# Tuning a nanobody against a mycobacterial heptose phosphatase

The target is D,D-heptose 1,7-bisphosphate phosphatase from Mycobacterium.

Target sequence: MDLRNVRTVFLDRDGTINVKAAEGEYIRSPEELVLLPGAATAIAALNAAGLRTVLVTNQRWLSEPSSDSTYFVAIQDRLSQLLAAQGAHLDAAYHCPHAANSCDCRKPLGGMLIRAAVEHGFDVAESVMIGDSDADVQAGRAAGAMTVLLRAGGADNADFVVADLAAAVRLILA

Starting nanobody, numbered sequentially along the chain: DVQLQESGGGLVQAGGSLRLSCAASGSWSDFNRMGWWRQAPGKEREFVARISRSGSTRLADSVKGRFTISIDSAENTLALQMNRLKPEDTAVYYCFAYFEGLYWGQGTQVTVSS

Modelled complex:
Amino acid sequence: MDLRNVRTVFLDRDGTINVKAAEGEYIRSPEELVLLPGAATAIAALNAAGLRTVLVTNQRWLSEPSSDSTYFVAIQDRLSQLLAAQGAHLDAAYHCPHAANSCDCRKPLGGMLIRAAVEHGFDVAESVMIGDSDADVQAGRAAGAMTVLLRAGGADNADFVVADLAAAVRLILA
Amino acid sequence: DVQLQESGGGLVQAGGSLRLSCAASGSWSDFNRMGWWRQAPGKEREFVARISRSGSTRLADSVKGRFTISIDSAENTLALQMNRLKPEDTAVYYCFAYFEGLYWGQGTQVTVSS
């Protein structure tokens, strides 16, 4: 599939839109959510061009007995506010709250992407998955989307490798 | 930097036509994607039409068959031809352009009376 024909852009959250937590940690409160430079304006460009934007994020911390889902709701509200302040929005959002090996939606599985395509009536083959990890690339492949990995250098199995979300969006909207 | 200015808005009776134009401070041939959004009072902005540098177009379902988007290279203008206008087309229309950055016009009012 050619990126110029993409109609839907799947977006990872942590490390793609916002600064990710330290290894092994999660963003657990709205105060911890800090946008990456250029992320909001990149999403605004996707919005302006009429592409559907769909968030797909693993949030395994929500499977912990001590977790409080009201904090996750607050995080997502904060994300929407930060994006809206720069004229951007996400059209839909999906998250996987499950423990390892207990679902079909946790990336690197493609379940969230497939569910979004079914629920919104679009062809996943006309989509691209953008993320900063191998799990994002594999989720996109499993669902049949094209893949863009946000990484500074190195070999991988993504269809495209670029430095950040702004670069990915420049590629998609070229 | 890049400045966009809409023109051609106004009052028209239902069933009528209007042609919106968007002037850019630079050449439209320099942009990758350009198009139009609209916002009715009390509603969120909605996509209307987009044209790519290659000439590929996409229109919202609500305006397909009635609206046409084009670039006039001789006049260096982005245009939206709006035919068979309906009261629900009443909105402020904004042009946009994308090349490495996203630029918006200030908007032009279109009012369709029944």

Every structure and binding effect described here is computed, and none is measured.

## 1. S56F

The first mutant carries S56F in the nanobody's CDR2, and computed binding goes down sharply. The original serine makes no lasting contact with the target. With a large aromatic ring in its place, the nanobody cannot be placed reliably, so there are no new contacts to explain the loss. The starting design remains the current lead.

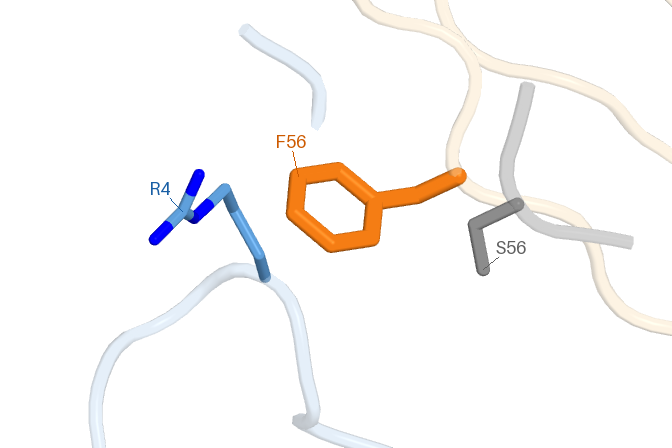
S56F near target R4, with the old side chain in gray, the new one in orange and the target in blue. These views use one predicted model apiece and draw its polar contacts as dashes; the description keeps to bonds found in a majority of the models.

## 2. F96N, Y98G and L102V

Together, the CDR3 changes F96N, Y98G and L102V are expected to reduce affinity greatly. In the current lead, F96 rests on target A48 and A49, Y98 on A45 and L173, and L102 on A44 and A48.

Alanines on a helix offer a low, nonpolar surface that large side chains cover well. Shrinking all three plausibly removes much of that cover, and no dependable pose emerges. The changes are dropped.

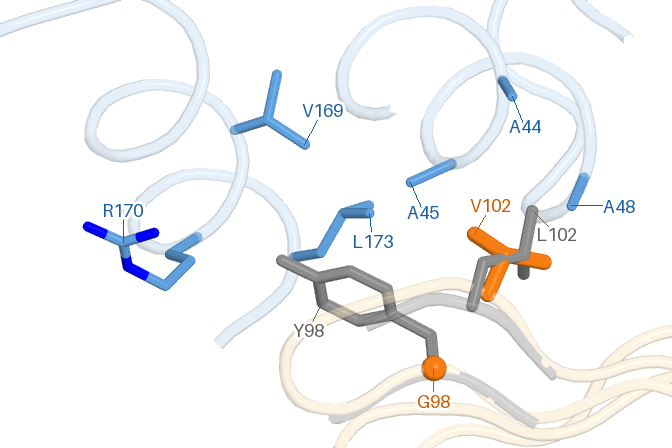
L102V and Y98G overlaid on the earlier pose, with target A44, A45, A48 and L173.

## 3. R33G and G101D

With R33G in CDR1 and G101D in CDR3, computed binding goes up. R33 hydrogen bonds to the backbone of target I172 and lies against L173, whereas the glycine only grazes L173. D101 brushes target T41, where G101 had no steady contact.

The nanobody also shifts. Its N32 moves from target A174 to R170, F47 reaches A49, and S52 gains a hydrogen bond to the A174 backbone, while W37 loses target N47 and F96 loses A49. Removing the long arginine may allow this reseating, but neither change is tested alone. Both enter the current lead.

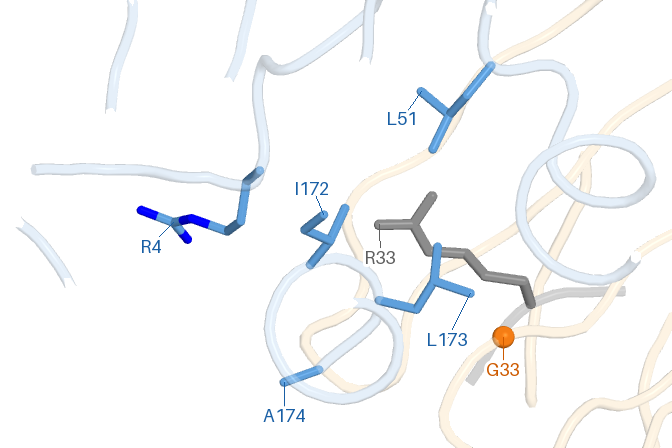
R33G beside target I172, L173 and A174.

## 4. N32K, Y98F and L102R

Combining N32K in CDR1 with Y98F and L102R in CDR3 gives a mutant that is far inferior by the score. It has no reliable pose, but the old contacts suggest possible problems. K32 would put a positive charge beside target R170, and R102 would bring one to the nonpolar A44 and A48. The tyrosine lying on target A45 and V169 also loses its hydroxyl. The blame cannot be divided, and none of the changes is kept.

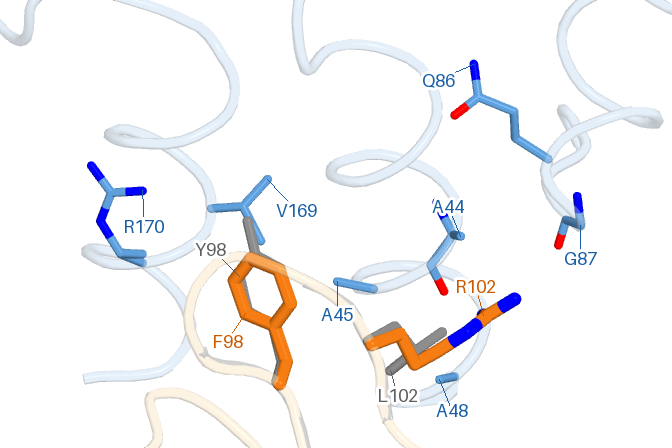
Y98F and L102R overlaid on the earlier pose, with target A44, A45, A48 and V169.

## 5. F96I and Y98F

Computed binding goes down steeply with F96I and Y98F in CDR3. Both replacements are hydrophobic, yet the complex no longer settles into a convincing arrangement. Branched isoleucine may cover target A48 less well than a flat ring does, or the tyrosine on A45 and V169 may need its hydroxyl. The current lead stays.

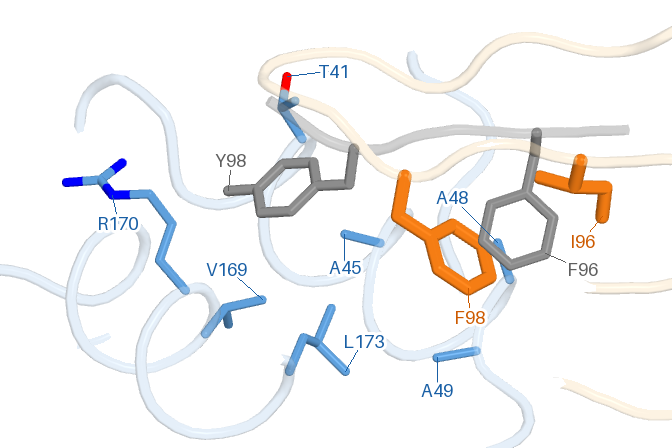
F96I and Y98F with target A45, A48, A49 and V169.

## 6. G33R and R58W

This mutant pairs G33R in CDR1 with R58W in CDR2, and is expected to reduce affinity substantially. It restores the starting arginine where G33 just touches target L173. It also puts a rigid double ring where R58 lies against target R7. Either side chain might crowd the shifted interface, although without a trustworthy pose that is a guess. Both are discarded.

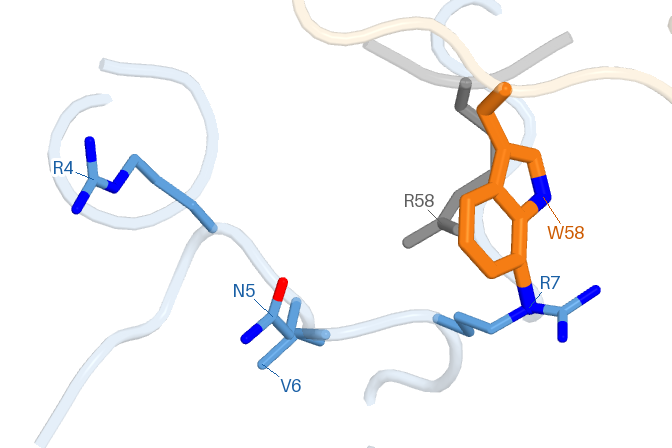
R58W near target R4, N5, V6 and R7.

## 7. Y98V and D101N

After Y98V and D101N in CDR3, computed binding goes far down. Valine is much shorter than the tyrosine that bridges target A45 and V169, and asparagine removes the charge from a side chain that only skims T41. Y98 has more contact to lose, making it the likelier cause, but no clear pose is available to check. The current lead is unchanged.

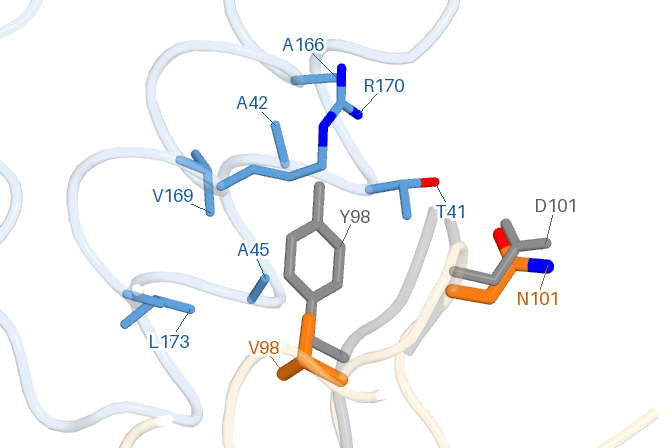
Y98V and D101N with target T41, A45 and V169.

## 8. S52E and Y98L

S52E in CDR2 plus Y98L in CDR3 is markedly inferior by the score. S52 fits against target L173 and hydrogen bonds to the backbone of A174, a spot that may be too tight for a long, charged glutamate. Leucine keeps position 98 nonpolar but gives up the ring on target A45 and V169. The mutant's placement is uncertain, and it is set aside.

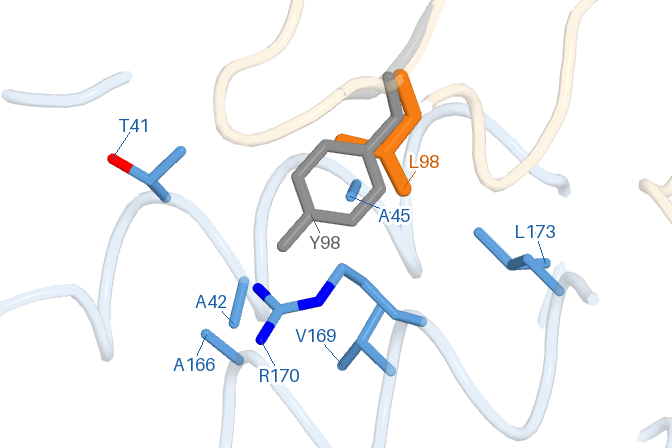
Y98L overlaid on the earlier pose, with target A45, V169 and L173.

## 9. N32Y

On its own, N32Y in CDR1 is expected to enhance affinity. Both asparagine and tyrosine lie against target R170, so the partner stays the same. The gain probably comes from the ring, which offers a broad face to arginine's long chain and flat, charged tip. Y32 joins the current lead.

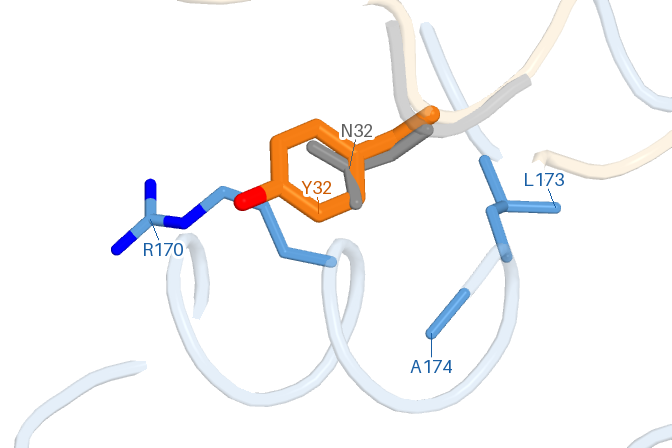
N32Y with target R170, L173 and A174.

## 10. F99M

F99M in CDR3 leaves computed binding essentially level. F99 has no consistent target contact, and methionine makes only a glancing one with R170, while nanobody S52 stops packing against target L173. A side chain at the edge of the interface plausibly has little to win or lose. The current lead keeps F99.

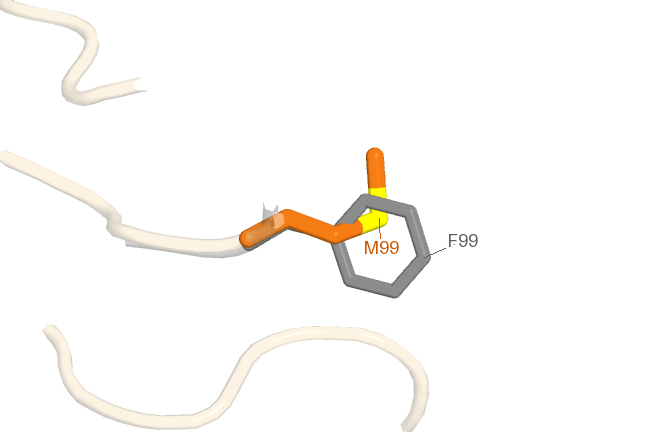
F99M, with no target residue close enough to be drawn.

## 11. R58M

The CDR2 change R58M is superior by the score. R58 lies against target R7, which brings two positive charges together. Methionine preserves that contact with a similarly long, flexible but neutral side chain, so relief of repulsion is a reasonable explanation in this setting. M58 is carried forward.

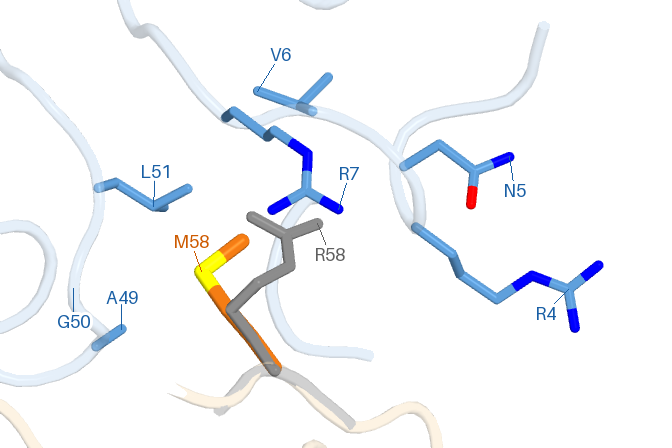
R58M near target N5, V6 and R7.

## 12. Y98V

Tested alone in CDR3, Y98V sends computed binding down by a wide margin. Valine still touches target A45 but trades V169 for L173. The effects reach CDR2, where R50 gains contact with target L173, S52 loses it, and R53 loses both its backbone hydrogen bond to L173 and its contact with A174.

The tyrosine thus seems to help seat the nanobody as well as bridge two target helices. It stays in the current lead.

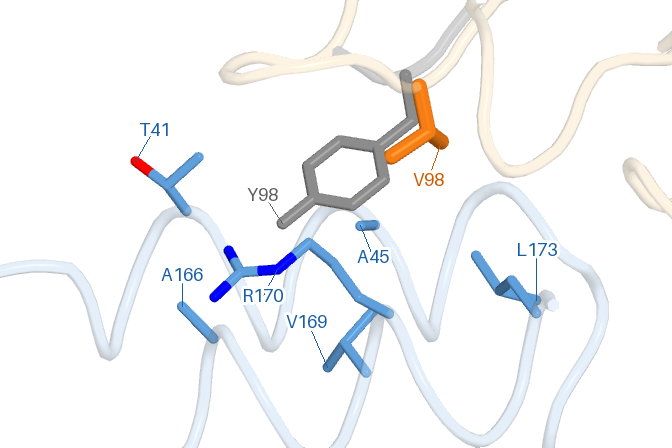
Y98V among target A45, V169 and L173.

## 13. Y98F

Y98F, also alone in CDR3, is expected to reduce affinity severely. Phenylalanine holds on to target A45 but loses V169, so an aromatic ring is not enough. No hydrogen bond is evident for the tyrosine's hydroxyl, which may instead add reach or orient the ring. Y98F could also account for much of the loss in mutants 4 and 5. Y98 is retained.

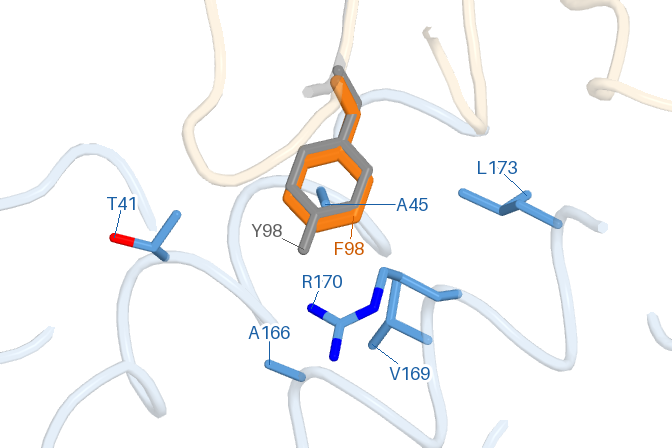
Y98F among target A45, V169 and L173.

## 14. E100Y

The mutant with E100Y in CDR3 is much inferior by the score. Glutamate lightly touches target T41, and tyrosine lightly touches both T41 and R170. Elsewhere, nanobody Y98 gains target L173, but S52 loses it, and the backbone hydrogen bond from R53 to L173 disappears.

The ring may disturb the fit, or the acid may be useful near the positive target R170. The contacts do not settle which, and E100 stays.

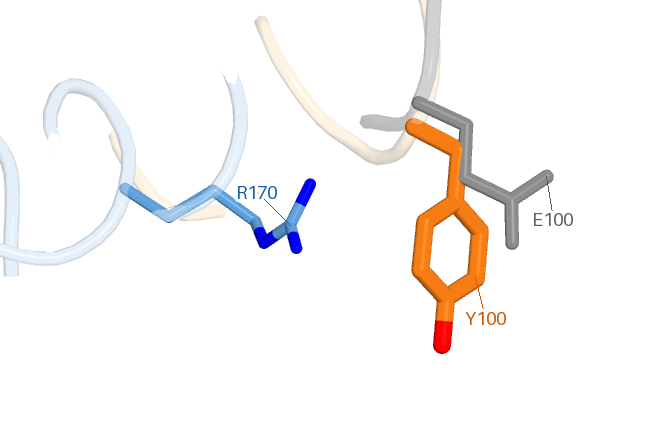
E100Y near target R170.

## 15. S52G, S56F and M58R

Making S52G, S56F and M58R together in CDR2 sends computed binding up. G52 gives up serine's hydrogen bond to target A174 and only brushes L173 and A174. F56 lies on target R4 and N5, where serine reached only R4. The restored R58 still sits against the like-charged target R7, but now hydrogen bonds to the backbones of N5 and V6.

Nanobody R50 gains a hydrogen bond to the backbone of target R4, S54 gains one to R4, and Y98 picks up L173. R53 loses its contacts with L173 and A174.

S56F fared badly in the starting design, and R58 earlier lost to methionine, so context appears to matter. Glycine may let the loop settle against the target's N-terminal segment, where new hydrogen bonds could offset the repulsion. No single change can take the credit, and all three enter the current lead.

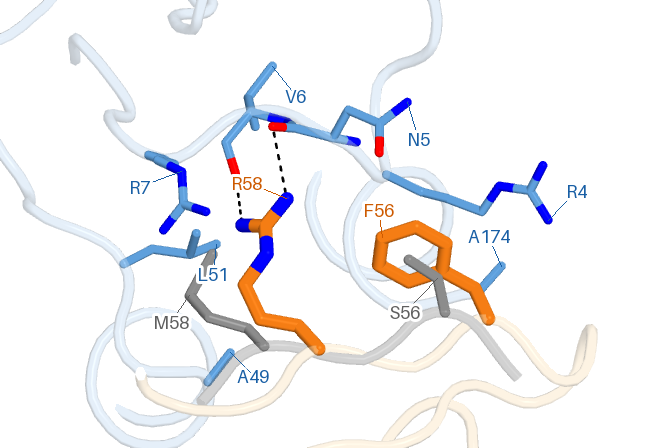
S56F and M58R with target R4, N5, V6 and R7.

## 16. R50Q and F56E

With R50Q and F56E in CDR2, computed binding goes down heavily. R50 hydrogen bonds to the backbones of target R4 and A49, a span that shorter glutamine may not manage. Glutamate might seem a natural partner for target R4, but it replaces the ring covering R4 and N5. No credible pose results, so the two effects stay unresolved. Neither change is kept.

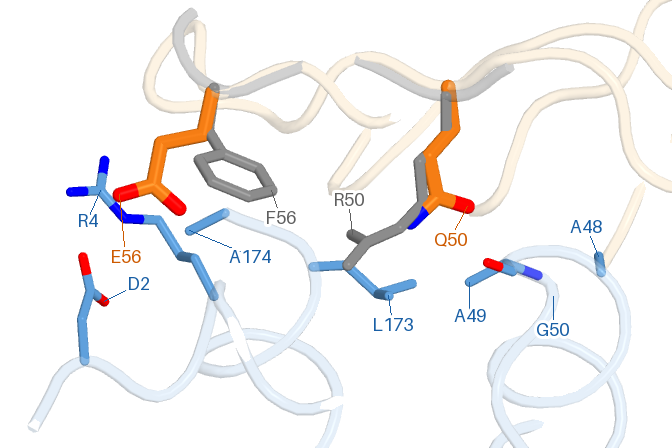
R50Q and F56E overlaid on the earlier pose, with target R4, A49 and A174.

## What this target wants

The best design is mutant 15, with a confidently predicted interface and computed binding far above the start. Its net changes are N32Y, R33G, S52G, S56F and G101D.

Final sequence: DVQLQESGGGLVQAGGSLRLSCAASGSWSDFYGMGWWRQAPGKEREFVARIGRSGFTRLADSVKGRFTISIDSAENTLALQMNRLKPEDTAVYYCFAYFEDLYWGQGTQVTVSS

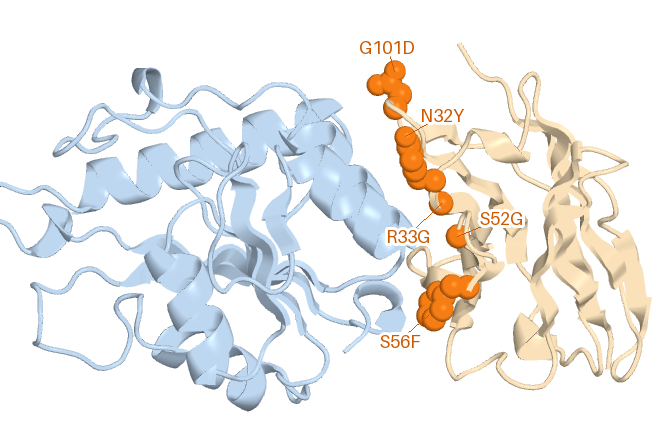
The final complex, with the target in pale blue, the nanobody in pale orange and side chains that differ from the start as orange spheres.

The predictions favor large, mostly aromatic side chains over the target's alanine-rich helix. Nanobody F96, L102 and the framework residues W37 and W104 gather around target A48, while F47 covers A49 and G50. Position 98 favors tyrosine specifically, linking target A45 to V169 and L173.

At the polar edges, the predictions favor rings against target arginines: Y32 on R170 and, in the final CDR2 setting, F56 on R4. Nanobody R50, S54 and R58 supply hydrogen bonds to the target's N-terminal segment, mostly to its backbone. Glycines at 33 and 52 may leave room near target L173, though each arrived with other changes.

The clearest things to avoid are replacing Y98 and putting tyrosine at 100. Combinations that shrink F96 or L102, put a positive charge at 32 or 102, enlarge 33 or 52, or replace R50 and F56 also fare poorly in the predictions. Arginine at 58, beside target R7, is favored only as part of the CDR2 combination in which it also hydrogen bonds to the target's backbone.